# Shaping a minibinder against FabZ

A phenylalanine on a loop of the target offers a broad aromatic face, flanked by exposed backbone that can form hydrogen bonds. The target is the 3-hydroxyacyl-[acyl-carrier-protein] dehydratase FabZ from Rickettsia africae, and the design is a 78-residue helical minibinder.

Target sequence: MIIDITEIMDWIPHRYPFLLVDRVLKIDPNKSITGIKNVTVNEPQFTGHFPARPVMPGVLMVEAMAQLAAVLVAKSLGSTKNKEVFLMTIENAKFRRIVQPGDTMYIHAVIDQQRANVWKFSSTVTVEGEIAAESKFTAMIKDKT

Starting binder: SDDDEEEYDREMLKKFKKMEKRVKREIKAGSSLIPELKAEAFEAMNEYIYNKVGGVDEKVILLFLKISRMLLEAIAAQ

The predicted pose of the binder on its target:
């Protein structure tokens, strides 16, 4: 099921300039999610420096993974909106390919384990079929209000 | 080696803790240098991230995320 940006904004509190998921392409509640982030030259991380070769910061790929995971949690719980994601740990974060404006990041996240409000994920970012980033992380999910 | 990677992580953590303090100070001051500081920070972050052999240290990544949020929000507020 495709989830557009308007619905994503109903499920998570992130907003410009720190909302890094554009669309959900597929979701299997309590299991997995696939979404995208289009990388464009007009984003705030590209202002000023990097005039010759703008590069998507690798740290923002991790943030995108976490935000997509938050959507998965919110949809899996089904009863509340505006879930906050507090990253507790990040394991095995590896970055294998530079991402640039013009690329579409395909973000995939899988729930490895869930206990109370603590959720463990494995996630990848691919661009043009190549792995650009991968990580495992643990997040605590709380109601914003 | 694992020892070399741990030393690199420790050095980067120290460097970015100093940068966090500078970022907070410049934001509070309403500095016109935030775009340059963002560029410096992301360039240094990517140098570390793309040169790590055994994976990126969790404390460093969490600090990177904190710094990144502050910088991007400050730019958007200008």
């Amino acid at each position: 099921m495709i989830i557009d940006i308007t619905e994503i904004m109903d499920w998570i509190p992130h907003r410009y300039p720190f909302l890094l998921v554009d669309r959900v392409l597929k979701i299997d509640p309590n299991k997995s999610i696939t979404g995208i982030k289009n990388v464009t030259v007009n984003e705030p991380q590209f202002t000023g420096h990097f005039p010759a070769r703008p590069v998507m910061p690798g740290v923002l790929m991790v943030e995108a993974m976490a935000q997509l995971a938050a959507v998965l949690v919110a949809k899996s719980l089904g009863s509340t909106k505006n879930k906050e994601v507090f990253l507790m740990t990040i394991e095995n974060a590896k970055f294998r390919r530079i991402v640039q404006p013009g690329d579409t990041m395909y973000i995939h996240a899988v729930i490895d384990q869930q206990r109370a409000n603590v959720w463990k994920f494995s996630s990848t970012v691919t661009v043009e079929g190549e792995i650009a980033a991968e990580s495992k992380f643990t997040a605590m999910i709380k109601d914003k209000t | 080696s694992d020892d070399d990677e741990e030393e690199y992580d420790r050095e980067m953590l120290k460097k970015f803790k100093k940068m966090e303090k500078r970022v907070k100070r410049e934001i509070k001051a309403g500095s016109s240098l935030i775009p340059e500081l963002k560029a410096e920070a992301f360039e240094a972050m990517n140098e570390y991230i793309y040169n790590k052999v055994g994976g990126v240290d969790e404390k460093v990544i969490l600090l990177f995320l904190k710094i990144s949020r502050m910088l991007l929000e400050a730019i958007a507020a200008q």

That phenylalanine is target F95. The binder's second helix lies across it and target G58 and V59, while the third runs from target I90 to P17. All structures and outcomes here are computed, not measured. Each round changes the incumbent, the best binder so far.

## 1. I49→W and E58→L

This pair underperforms badly in silico. In the incumbent, I49 on helix 2 rests against target G58, V59 and F95, and E58 on helix 3 against target T89 and I90. The variant cannot be placed reliably, so no new contacts explain the loss.

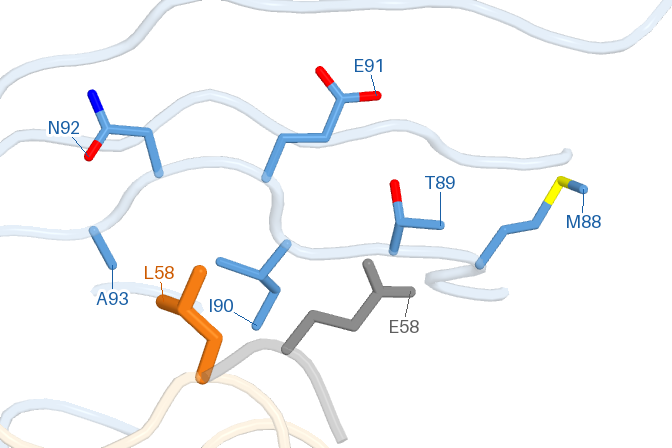
Binder E58→L, old side chain gray and new orange, beside target M88 through A93 in blue. Each close-up shows one of several predicted models, with close polar atoms joined by dashes; some don't hold up in repeat predictions, and the text doesn't count them.

## 2. V56→M

Predicted affinity is lower. In the binder's loop, V56 touches target A93 and F95 and makes a backbone-to-backbone hydrogen bond with A93. Methionine only touches A93, and binder I61 also loses target F95. The longer side chain may displace the loop.

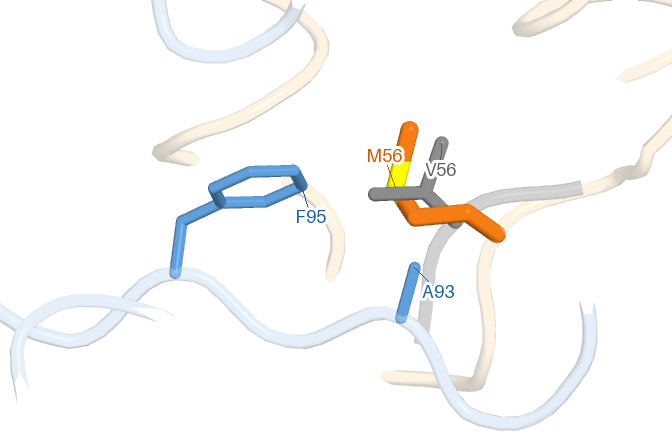
Binder V56→M with target A93 and F95.

## 3. K38→M

The change is predicted to destabilize the complex. Binder K38, on helix 2, hydrogen-bonds to the backbone of target Q45 and T47, whereas methionine simply leans on P44 and Q45. A long nonpolar chain may suit this polar rim poorly, though contacts also shift elsewhere.

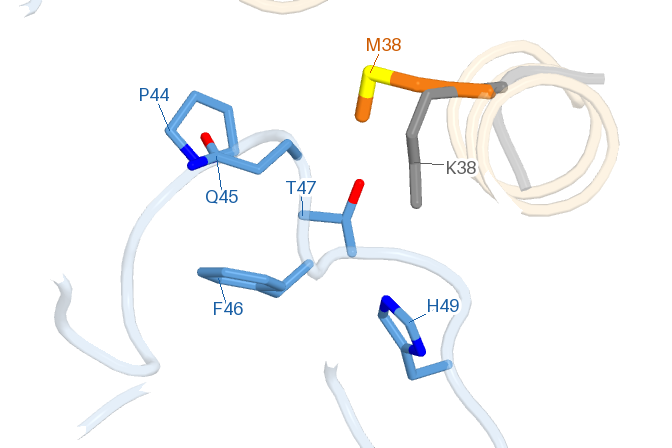
Binder K38→M near target P44, Q45 and T47.

## 4. R69→H

The modelled interface improves, and this design becomes the incumbent. Both side chains reach from helix 3 to target F18, where a compact ring may sit better than flexible arginine. The benefit could also be indirect, since binder Y50 gains a hydrogen bond to the backbone of target R97.

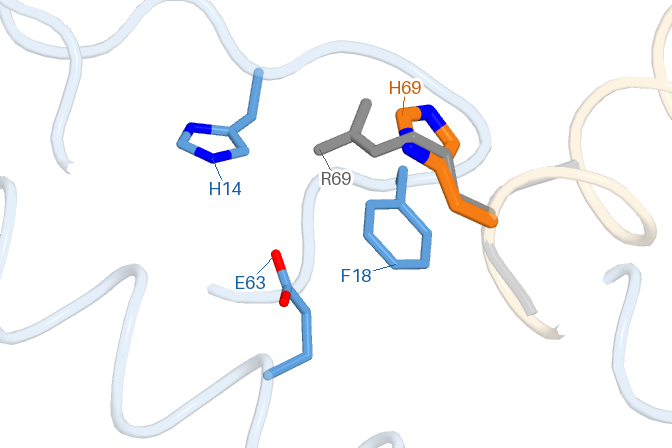
Binder R69→H with target H14, F18 and E63.

## 5. I49→L and F64→M

Predicted affinity is about the same, so the incumbent stays. Leucine adds target V59 to this position's contacts with G58 and F95, and methionine on helix 3 touches V59 as phenylalanine does. Binder Y50 loses its bond to target R97, perhaps offsetting the added packing.

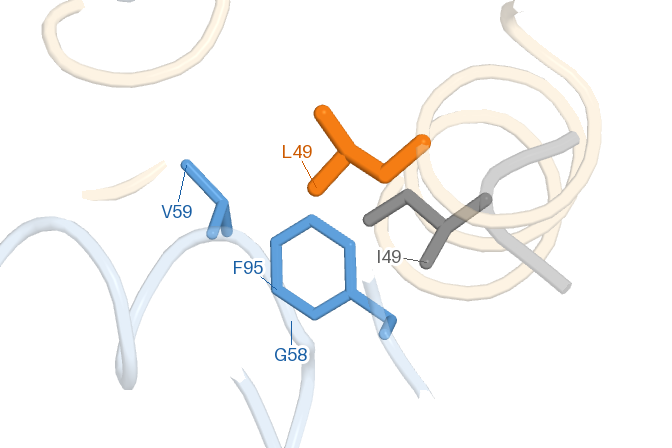
Binder I49→L with target G58, V59 and F95.

## 6. M45→E

This change makes little difference in silico and is not kept. Methionine and glutamate alike only graze target V59 from helix 2, which may explain why a charge is tolerated here.

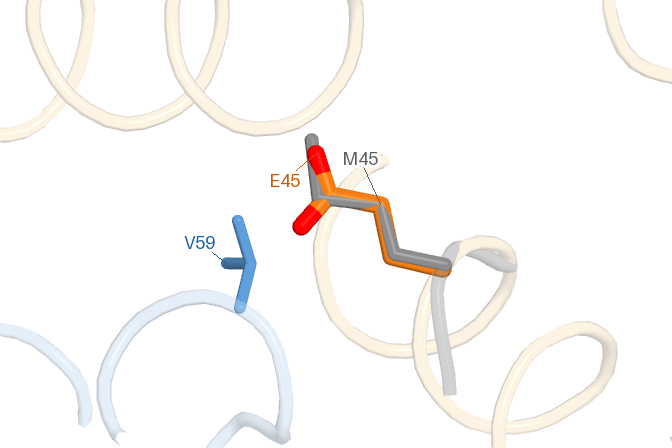
Binder M45→E beside target V59.

## 7. L62→R and F64→G

The modelled interface holds level, and neither change carries forward. On helix 3, arginine trades leucine's contact with target I90 for hydrogen bonds to the backbone of target L87 and M88. Glycine nearly abandons target V59, but binder M45 now reaches it, possibly compensating for the missing ring.

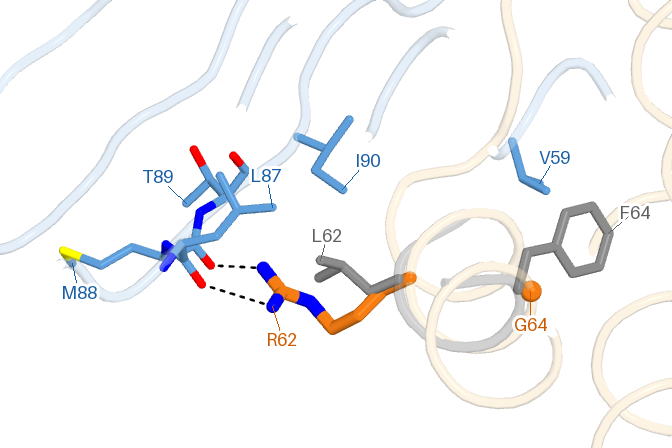
Binder L62→R and F64→G with target V59 and L87 through I90.

## 8. I49→L and L62→F

Predicted affinity is much lower. Binder L49 again covers target G58, V59 and F95, while position 62 moves from target I90 to L87 and binder Y50 loses target R97 and I98. Since L49 is tolerated in round 5, the rigid ring at 62 is the likelier cause, though it is not tested alone.

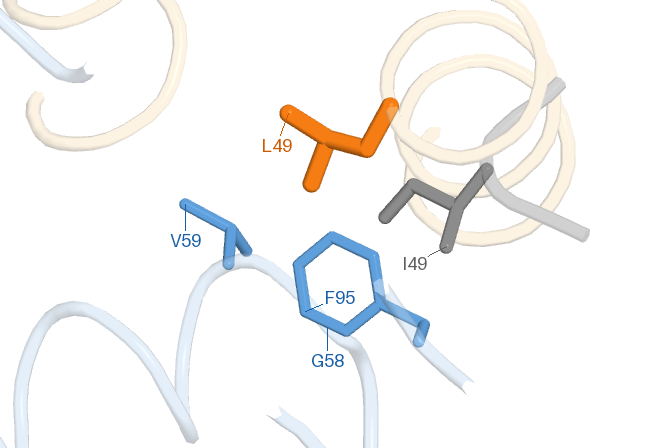
Binder I49→L facing target G58, V59 and F95.

## 9. I49→F and F64→G

Together these outperform the incumbent in silico and replace it. Binder F49 adds target V59 to G58 and F95. G64 scarcely reaches V59, but binder M45 gains that contact. An aromatic ring plausibly suits this nonpolar patch, and removing the ring at 64 may give it room; the credit belongs to the pair.

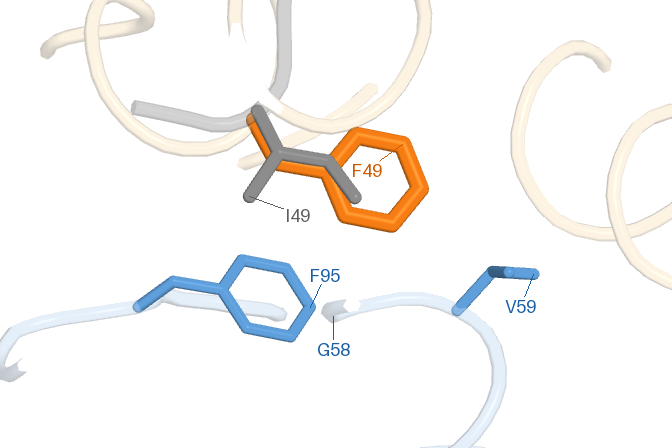
Binder I49→F with target G58, V59 and F95.

## 10. G64→M and S68→M

The modelled interface deteriorates sharply. Binder position 64 still only brushes target V59, but M68, a turn along helix 3, presses on target V59 and L60, which serine hardly reaches. Binder N46 loses its hydrogen bond to the backbone of target G58, suggesting that the added bulk pushes helix 2 out of place.

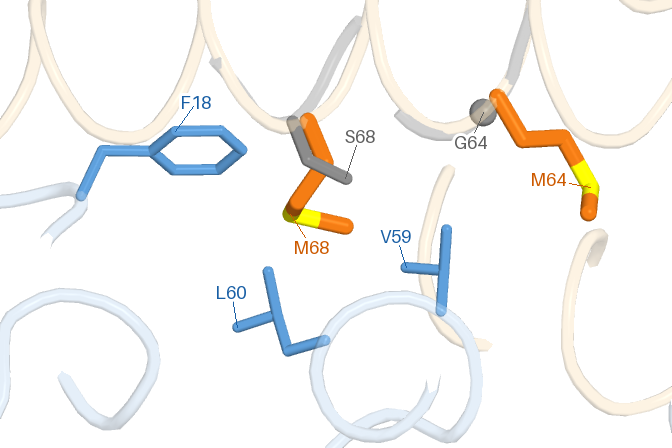
Binder S68→M and G64→M with target F18, V59 and L60.

## 11. F49→W and E58→F

These changes are predicted to destabilize the complex greatly. Tryptophan keeps target V59 and F95 but loses G58, and binder position 58 keeps target I90 but loses T89. As in round 1, an oversized ring at 49 or a hydrophobic residue at 58 could be responsible.

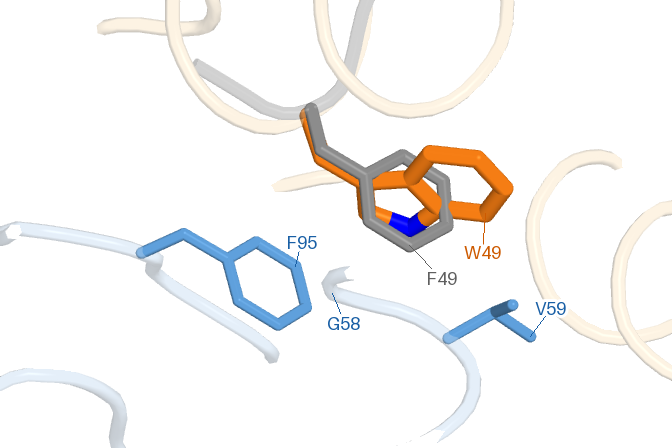
Binder F49→W with target G58, V59 and F95.

## 12. V56→Y and L65→H

The variant underperforms by a wide margin in silico. The incumbent's V56 pairs with the backbone of target A93, and its L65, on helix 3, lies against target V59 and E63. Extra bulk in the loop or polarity at 65 could disturb these, but the variant has no dependable bound structure to check.

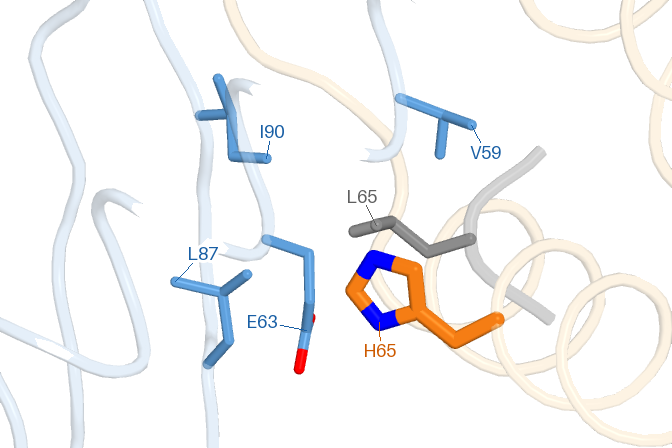
Binder L65→H with target V59, E63, L87 and I90.

## 13. K38→Q and H69→F

Predicted affinity hardly moves, and the incumbent remains. Glutamine hydrogen-bonds to the backbone of target P44 and T47 in place of Q45 and T47, while phenylalanine meets target F18 as histidine does. Each appears to preserve its predecessor's role, one as donor and one as ring.

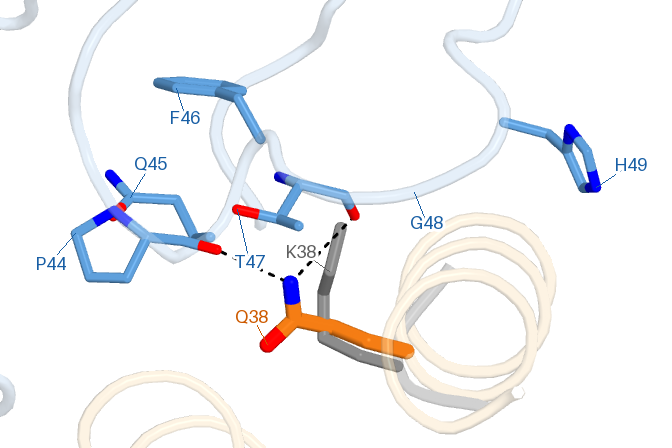
Binder K38→Q beside target P44 through H49.

## 14. E58→S and G64→A

Predicted affinity is slightly higher, and both changes enter the incumbent. Where glutamate rests on target T89 and I90, serine hydrogen-bonds to the I90 backbone. Alanine, like glycine, only skims target V59. The short hydroxyl may suit the strand's edge, and alanine may steady the helix.

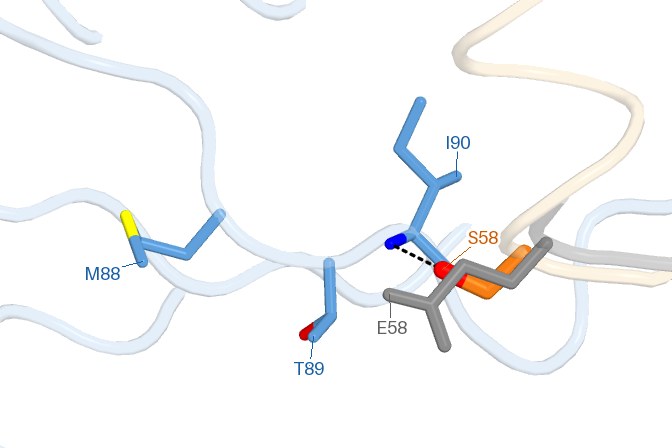
Binder E58→S with target M88, T89 and I90.

## 15. M45→E and S58→E

The modelled interface deteriorates. Binder position 58 returns to packing against target T89 and I90, giving up its hydrogen bond. Unlike in round 6, binder M45 now has a real contact with target V59, which glutamate largely forfeits. Either loss could matter: a change tolerated in one design need not be harmless in another.

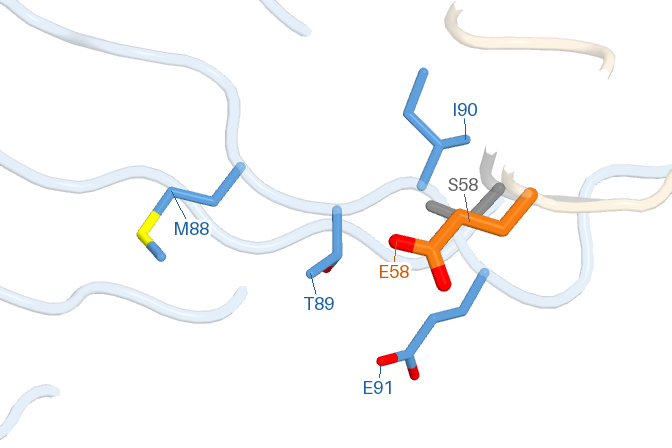
Binder S58→E beside target M88 through E91.

## 16. R10→E and K38→A

The pair is roughly neutral in silico and is set aside. Binder position 10, on helix 1, makes no consistent target contact either way. Alanine gives up lysine's bonds to target Q45 and T47, so these appear dispensable, although new packing, such as binder P35 on target T47, may compensate.

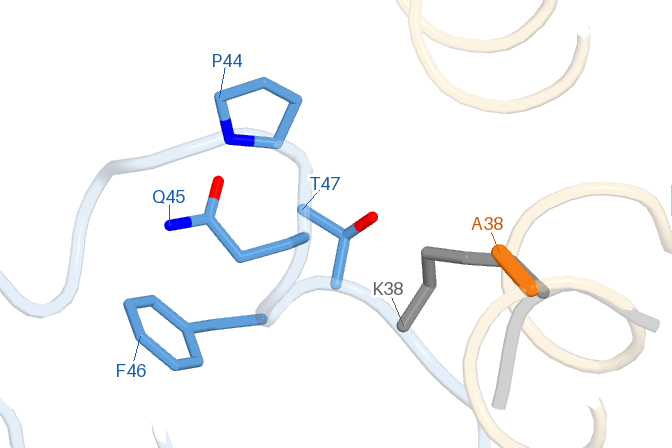
Binder K38→A beside target P44 through T47.

## 17. F42→L and F49→Y

Predicted affinity falls steeply. On helix 2, leucine keeps target Q45 and P57 but loses V59, as does binder M45. Tyrosine retains target G58, V59 and F95. Thinner coverage of V59 or the cost of burying a hydroxyl could explain the drop.

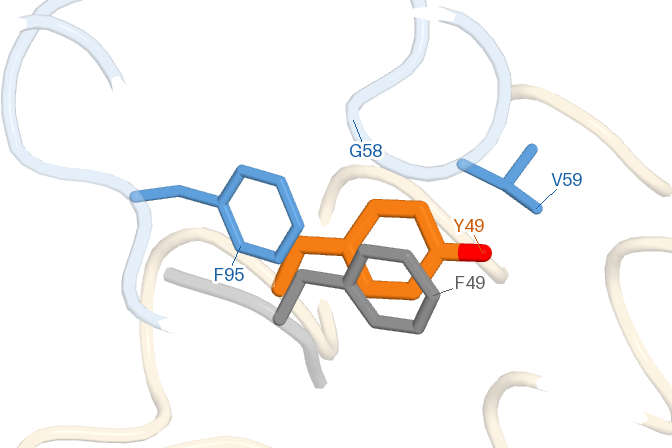
Binder F49→Y with target G58, V59 and F95.

## What this target wants

The best design is that of round 14, with predicted affinity far higher than the start. Its net changes are I49→F, E58→S, F64→A and R69→H.

Final binder: SDDDEEEYDREMLKKFKKMEKRVKREIKAGSSLIPELKAEAFEAMNEYFYNKVGGVDSKVILLALKISHMLLEAIAAQ

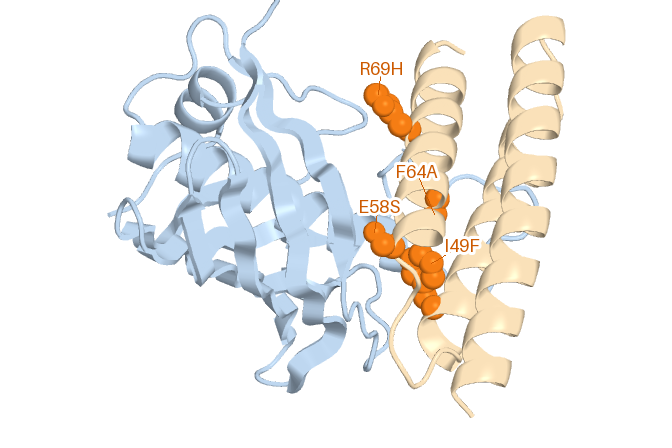
The final complex, target pale blue and binder pale orange, with side chains that differ from the start as orange spheres.

The predictions favor nonpolar coverage of target V59 and F95. Binder F49 spans both, with F42, M45 and L65 around the valine and Y50 and V56 against the phenylalanine. Alongside F49, they favor small residues at binder positions 64 and 68. Farther along, a ring at binder 69 suits target F18, beside the broad packing of binder L72.

Around this core, the favored design hydrogen-bonds to target backbone: binder N46 to G58, Y50 to R97, V56 to A93 and S58 to I90. Binder position 38 seems more permissive, tolerating glutamine or alanine in paired changes, though not methionine.

The predictions also argue against methionine at binder 56. With less certainty, because they come in pairs, they disfavor tryptophan or tyrosine at 49, large hydrophobic residues at 58, leucine at 42, tyrosine at 56, phenylalanine at 62, histidine at 65, and methionines filling both 64 and 68.